A nanobody against the probable E3 ubiquitin-protein ligase ARI8

A leucine on a helix of the target sat at the heart of the starting interface, with the nanobody's CDR1, CDR2 and framework gathered around it. The target was the probable E3 ubiquitin-protein ligase ARI8 from Atherinomorphae, possibly a single domain of it. All structures and outcomes here, whether gains, losses or ties, were computational predictions rather than experimental measurements.

Target sequence: MCSRCSYDADSATGGTETMVIQVIVNTFEGQKITVDLCQDEKQLQLMTVLQLKQKIALKLPGRAERMAADMQLIFADKRLDQDSKLLCEFGILHRSLIQMVMSLDGGRGV

Starting nanobody: QVQLVESGGALVQPGGSLRLSCAASGFISSIAIVRWYRQAPGKEREWVAGILLNSDSTSYEDSVKGRFTISRDDARNTVYLQMNSLKPEDTAVYYCAALAARGGSFRGARDYWGQGTQVTVSS

In silico complex, binder last:
């Protein structure tokens, strides 16, 4: 359970109505994509790394096979490599900047 | 292998509507995400919309929100892009792409593309 995601909700006033919680992803080809995650803080507290990756994959530019197949994400110098972990365990919040990095070992899972 | 065929592109007047189809065949049970892209003459290909098939979660590029809608017909293995209130700026070749994946993550995923369908919006 992530105690940091129990963070005060006064910043997200009226979050059930108009505010979509988003993150910004820098791809390793230099594109910035804005990714809609969920509609309120309660939903964010339950969102996993896998769900984040799925939301990113919805919006990948062009022929994004390499980005999707071995999606390597970094937030605040922490690698998001455990799909079942919650985003809040990493401190991911509205408008957090997430870096997508290239897999260095050829990434092809032979 | 997954094969995709787009259809439904046509010439239409501003304000008109079209429905594009993206029909899938082959190993279709592996498809996790379907995305639509478009490429106007002299421009880079741009993302338009996407759907995550296991949850029906959708996302749309800002300029098409409220006008374009993704839907699906599982019996026909087809994803649709309903395009309403069409504008000359929507003129492009439209492509669908399917991201096929293994297991619960995208590890080893493959991206399959159709050949495109032309949409022209002019008076």
């Amino acid at each position: 359970m992530c105690s940091r995601c129990s963070y005060d909700a006064d910043s997200a006033t009226g979050g059930t109505e108009t505010m979509v919680i988003q993150v910004i992803v820098n791809t390793f080809e230099g594109q910035k994509i804005t990714v809609d995650l969920c509609q309120d803080e309660k939903q964010l507290q339950l969102m996993t790394v896998l769900q984040l990756k799925q939301k990113i994959a919805l919006k990948l530019p062009g022929r994004a096979e390499r980005m999707a197949a071995d999606m390597q994400l970094i937030f605040a110098d922490k690698r998001l490599d455990q799909d079942s972990k919650l985003l809040c365990e990493f401190g991911i919040l509205h408008r957090s900047l997430i870096q997508m990095v290239m897999s260095l070992d050829g990434g092809r899972g032979v | 292998q997954v094969q995709l065929v787009e259809s439904g592109g046509a010439l239409v007047q501003p304000g008109g509507s079209l429905r594009l189809s993206c029909a899938a065949s082959g190993f279709i049970s592996s498809i996790a995400i379907v995305r639509w892209y478009r490429q106007a003459p002299g421009k880079e290909r741009e993302w338009v919309a996407g759907i995550l098939l296991n949850s029906d979660s959708t996302s749309y590029e800002d300029s098409v929100k409220g006008r374009f809608t993704i839907s699906r017909d599982d019996a026909r293995n087809t994803v649709y892009l309903q395009m309403n209130s069409l504008k000359p700026e929507d003129t492009a070749v439209y492509y669908c792409a399917a991201l096929a994946a293994r297991g619960g993550s995208f590890r080893g995923a493959r991206d399959y593309w159709g050949q495109g369908t032309q949409v022209t919006v002019s008076s």

Residues are numbered sequentially along each chain, not by an antibody scheme. The leucine was target L58, and binder I33, R35, W47 and L52 all lay against it. Binder W47 and Y37 hydrogen-bonded to the target backbone at L58 and L60, respectively. In CDR3, F106 rested on target Q54, A57 and A68, while R110 and D111 met the loop after the helix. Each variant was built on the best design up to that point, called the parent.

The combination of L52Q, S59Y, G104V and R110L was strongly disfavored by the calculation. In the parent, L52 covered target Q54 and L58, R110 formed a salt bridge with target E65, and S59 and G104 only grazed the surface. The variant could not be placed reliably. A polar amide beside a leucine and a lost charge pair were both plausible costs, but they could not be separated.

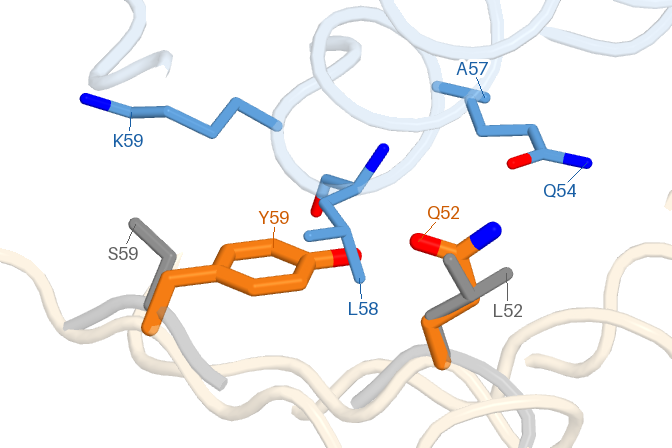
Binder changes L52Q and S59Y, overlaid on the parent's pose, with old side chains in gray, new ones in orange and target Q54, A57, L58 and K59 in blue. In every panel, a dashed line is a polar contact in that particular model; only those that persist from model to model count as bonds in the text.

S57D, in CDR2, left predicted binding about the same. The serine's hydrogen bond to target K55 became a salt bridge. An exposed charge pair often gains little over the water it displaces, which may explain the tie. The parent was kept.

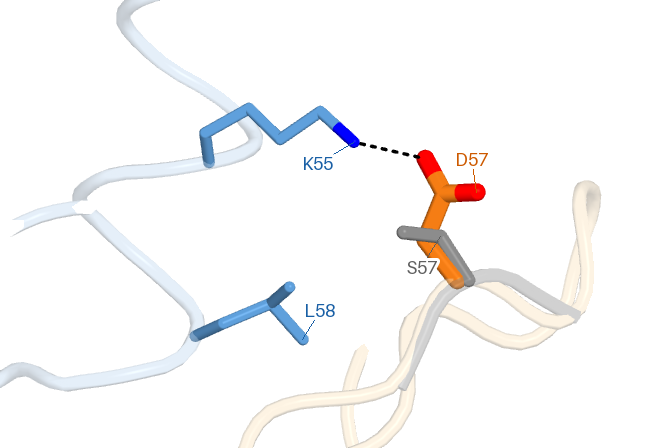
Binder S57D beside target K55 and L58.

A variant with R35L, S59Q, L99I and F106L was expected to be a much weaker binder. Binder R35 had lain against target L58, L99 against A68, and F106 across Q54, A57 and A68, whereas binder S59 was peripheral. No dependable pose emerged. The replacements at the packing positions were all hydrophobic, so shape may have mattered as well as greasiness.

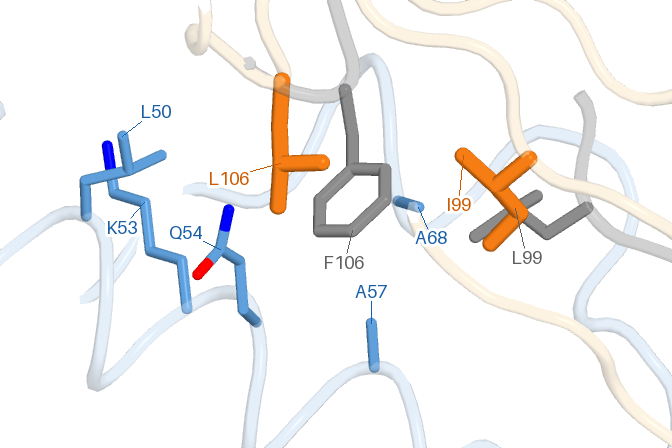
Binder F106L and L99I with target L50, K53, Q54, A57 and A68.

Together, S57G, S105G, R107K and D111F were predicted to diminish binding sharply. They removed the side chains of binder S57 and D111, residues that had hydrogen-bonded to target K55 and the backbone of target A64. Binder S105 and R107 had made only slight contact. The new arrangement was uncertain, but lost polar bonds and glycine-loosened loops could both have contributed.

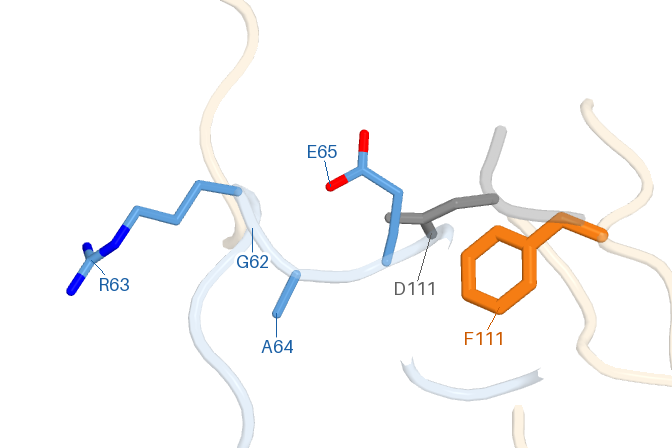
Binder D111F against the target loop from G62 to E65.

I51L, L52F, S57W and G108L gave a variant predicted to bind far more weakly. Aromatic rings replaced binder L52, which had fitted against target Q54 and L58, and binder S57, the partner of target K55. Binder I51 and G108 had scarcely reached the target. Crowding along the helix was a reasonable guess, though there was no trustworthy pose to confirm it.

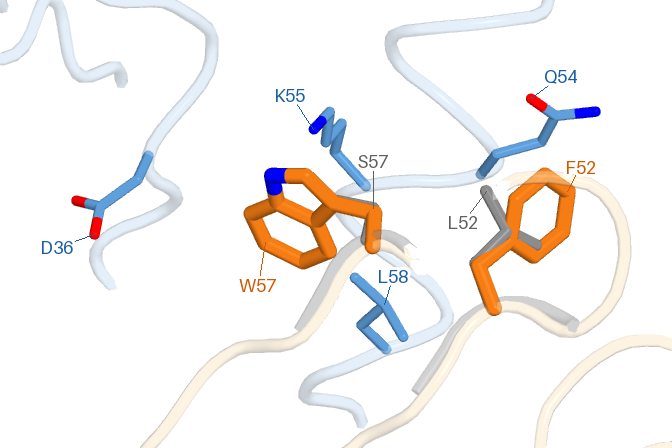
Binder S57W and L52F, superposed on the parent's pose, near target Q54, K55 and L58.

D111L alone was heavily disfavored by the calculation. The aspartate had hydrogen-bonded to the backbone of target A64 and leaned on target E65, and with leucine the complex had no well-defined arrangement. Leucine is similarly branched but its side chain cannot accept a hydrogen bond, suggesting that this stretch of loop needed a polar partner. The earlier variant containing D111F fitted that reading.

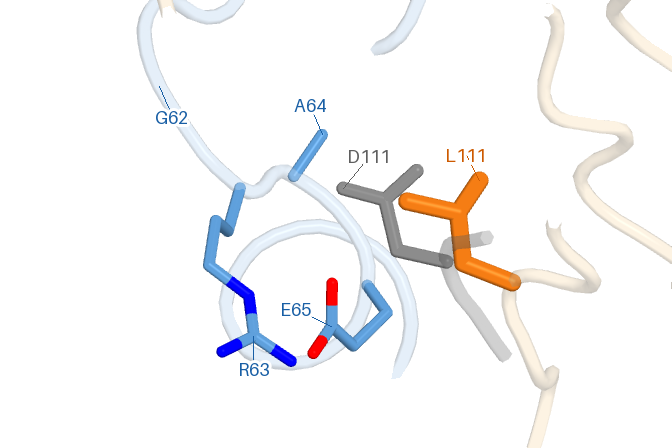
Binder D111L with target G62, R63, A64 and E65.

A101L, in CDR3, was predicted to boost binding, and this variant became the parent. The alanine had made no lasting contact, and the leucine itself only brushed target Q54. The larger differences lay elsewhere: binder F106 gained packing against target L50 and K53, and framework E44 gained a salt bridge to target R63. In exchange, binder Y37, D111 and W113 lost their packing against target P61, E65 and G62, respectively. The leucine probably acted indirectly, by adjusting how CDR3 and the whole nanobody were seated.

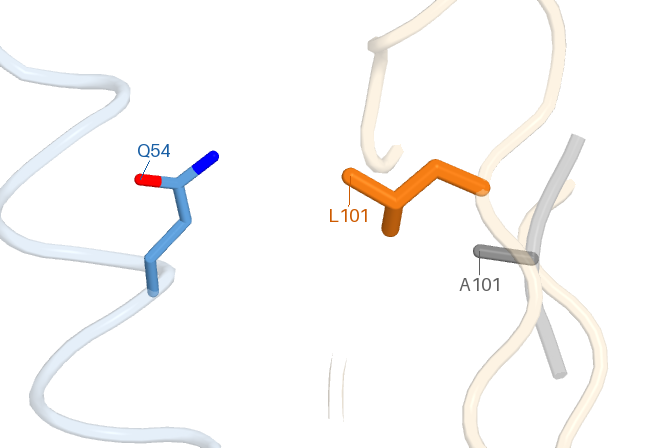
Binder A101L near target Q54.

On this new parent, F106N was expected to give a far weaker binder. The phenylalanine had been nestled among target L50, K53, Q54, A57, D70 and M71, with a main-chain hydrogen bond to the backbone of D70. With asparagine, no reliable pose was found. A small polar amide presumably could not fill the space between helix and loop as the ring had.

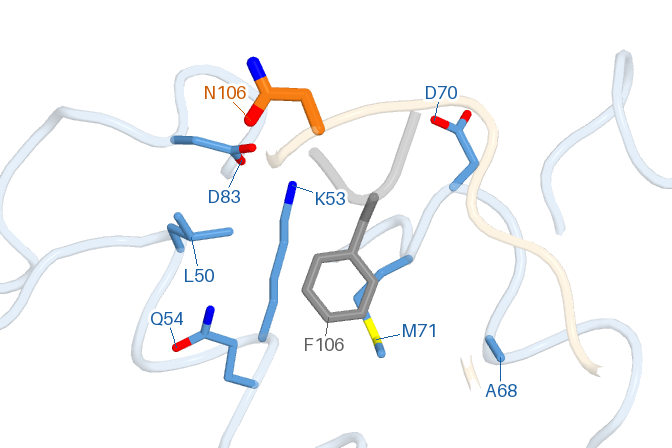
Binder F106N, laid onto the parent's pose, among target L50, K53, Q54, D70 and M71.

The set I33E, L52M, S59R and R107Y was strongly disfavored by the calculation. Binder I33 and L52 had shared the helix face around target Q54 and L58, while S59 and R107 had just skimmed target K59 and D70. The new contacts could not be established. A carboxylate on that largely nonpolar patch was an obvious suspect, but it was not tested alone.

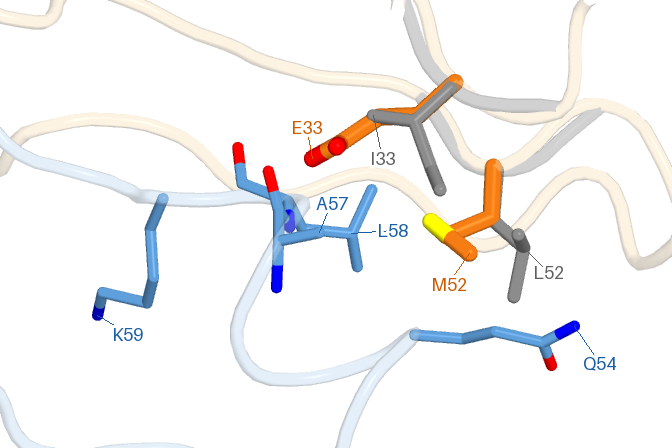
Binder I33E and L52M, overlaid on the parent's pose, facing target Q54, A57, L58 and K59.

With I33W, N54Y, S57D and L101Y, the nanobody was predicted to bind much more weakly. Binder I33 had sat against target Q54, A57 and L58, and the other replaced residues had touched the same helix lightly. The variant had no convincing pose. Since S57D had been neutral on the earlier parent, the large rings converging near target Q54 seemed the likelier cause.

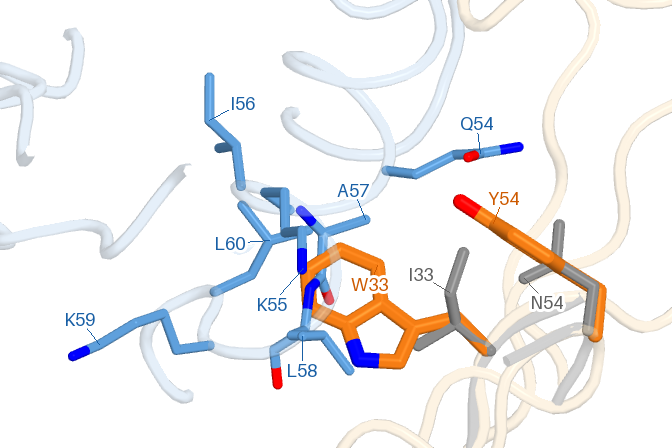
Binder I33W and N54Y, placed on the parent's pose, along target Q54 to L60.

L52F, N54T, F106K and A109F were together predicted to diminish binding greatly. A flexible, charged lysine replaced the well-packed binder F106, close to target K53. Rings also arrived where binder L52 had met the helix and A109 had grazed target A68 and A69. The pose was unresolved, and losing F106 may have been enough, given F106N.

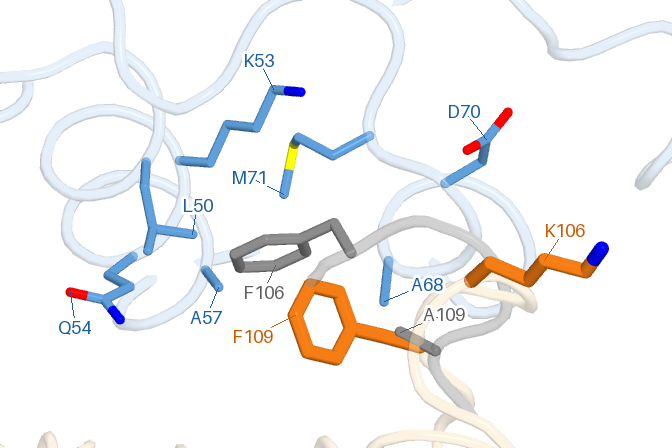
Binder F106K and A109F, superposed on the parent's pose, with target L50, K53, A68, D70 and M71.

N54S made no appreciable difference to predicted binding. The binder's asparagine had only just reached target Q54, and the serine made no persistent contact. That marginal touch apparently contributed little, and the change was not carried forward.

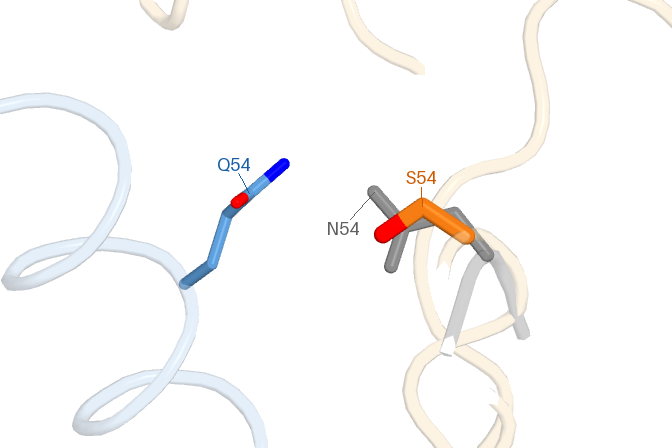
Binder N54S near target Q54.

The A109V variant was expected to be a weaker binder. Valine packed against target A68 and A69, which alanine had merely brushed, and binder F106 and D111 gained contact with target A68 and E65. However, the salt bridge from binder E44 to target R63 disappeared, as did the packing of binder W113 against target E65. The extra bulk may have shifted the nanobody, improving local packing at the framework's expense.

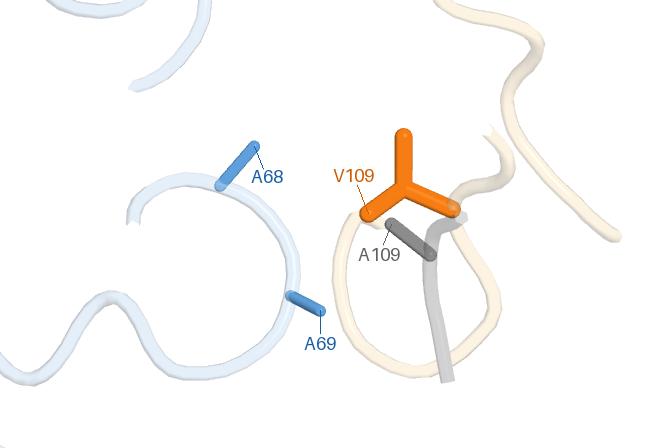
Binder A109V beside target A68 and A69.

Combining N54T, G104V, F106Q and R107I was disfavored by the calculation, and by a wide margin. Binder N54, G104 and R107 had been on the fringes, near target Q54, L50 and D70, whereas F106 had been deeply engaged. Although the variant's placement was unreliable, the result agreed with the other polar replacements of that ring.

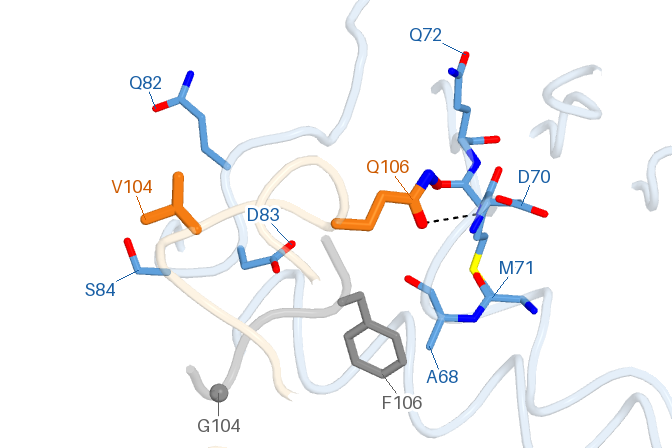
Binder F106Q and G104V with target A68, D70, M71 and D83.

A variant carrying I33S, G50M, L99M and F106D was predicted to bind far more weakly. It shortened binder I33 and enlarged G50, both near target L58, altered binder L99 against target A68, and put an acid in place of the ring beside target D70. No credible pose remained. Lost packing, crowding and charge repulsion were all possible reasons.

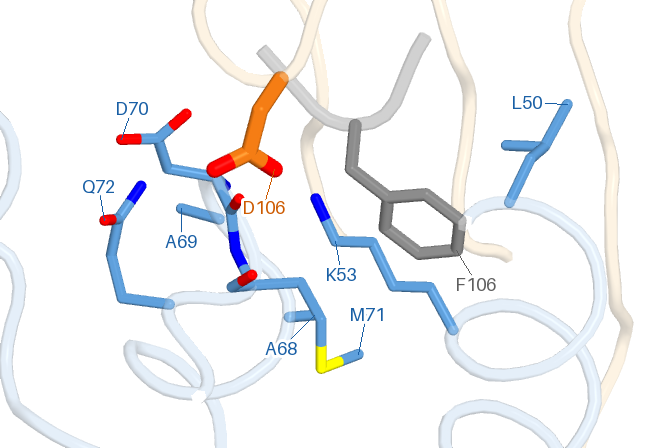
Binder F106D, overlaid on the parent's pose, amid target L50, K53, A68, D70 and M71.

By itself, R107Y was predicted to diminish binding. The arginine had made glancing contact with target D70, and the tyrosine found no steady partner. So small a difference in contacts did not really explain the result, although a longer-range attraction to the aspartate may have been lost.

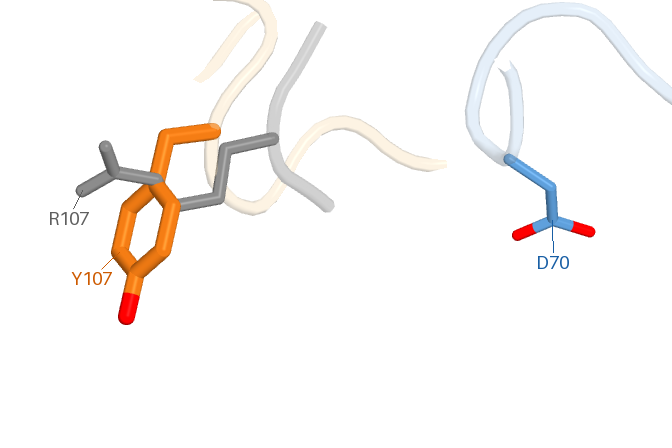
Binder R107Y near target D70.

G50N was expected to make a much weaker binder. The binder's glycine had lain just within reach of target L58, and the asparagine variant could not be positioned with confidence. Having no side chain, glycine probably left room for that leucine, which would also fit the variant containing G50M.

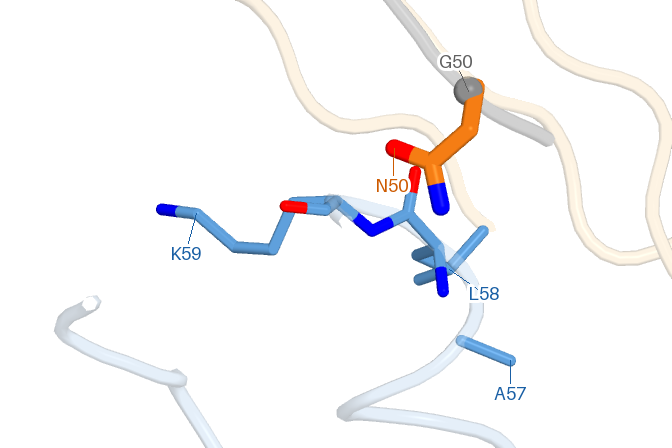
Binder G50N, laid onto the parent's pose, next to target A57, L58 and K59.

I33V, S55D, S57D and R102K together were predicted to make the nanobody bind more tightly, and all were kept. Binder V33 still lay against target A57 and L58 but gave up Q54, and K102, like the arginine before it, had no steady contact. Binder S55 had made no lasting contact and S57 had only grazed the helix in this parent, but both aspartates formed salt bridges with target K55. The acidic pair was an appealing explanation, although S57D alone had been neutral earlier and no variant isolated the source of the gain.

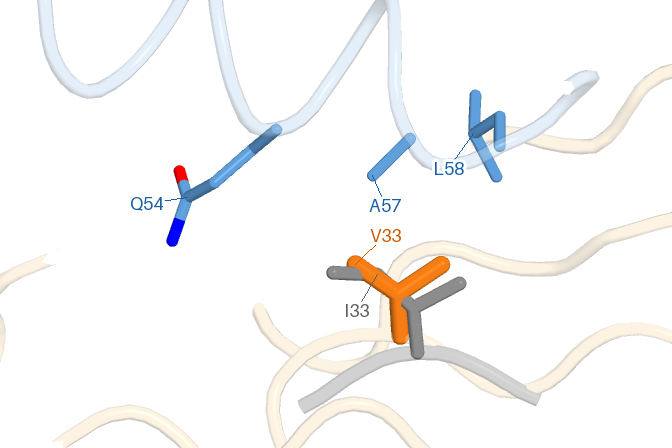
Binder I33V against target Q54, A57 and L58.

That variant was the best overall, carrying I33V, S55D, S57D, A101L and R102K. It was strongly favored by the calculation over the starting nanobody, and its interface was modelled with confidence.

Final nanobody: QVQLVESGGALVQPGGSLRLSCAASGFISSIAVVRWYRQAPGKEREWVAGILLNDDDTSYEDSVKGRFTISRDDARNTVYLQMNSLKPEDTAVYYCAALALKGGSFRGARDYWGQGTQVTVSS

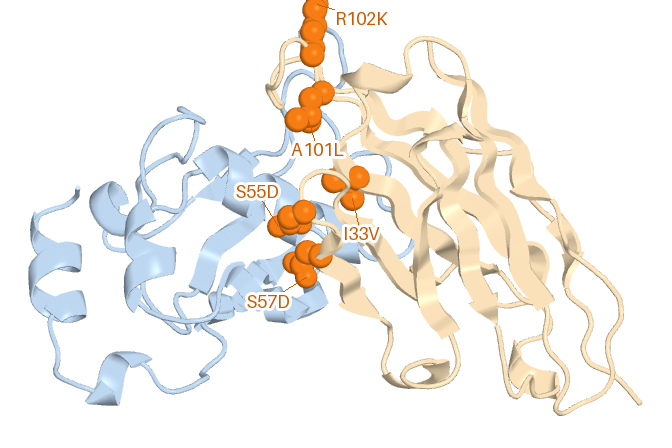
The whole final complex, with the target in pale blue, the binder in pale orange and side chains that differ from the start as orange spheres.

Against this target, the predictions favored a close fit around target L58. That meant medium aliphatic side chains at binder positions 33 and 52, glycine at 50, and binder R35, Y37 and W47 hydrogen-bonding to the target backbone at the helix end. They also favored phenylalanine at binder 106, finally seated against target L50, K53, Q54 and M71, with leucine at binder 101 apparently helping to position it and binder L99 covering target A68.

Around that core, the preferred design matched the target's charges: binder D55 and D57 faced target K55, binder E44 faced target R63, and binder R45 faced target E65. The predictions also favored keeping aspartate at binder 111, arginine at 107 and a small alanine at 109. The clearest things to avoid were a small polar residue at 106, a hydrophobic one at 111 and added bulk at 50 or 109. Large new aromatics along the helix were disfavored too, though they were only tested alongside other changes.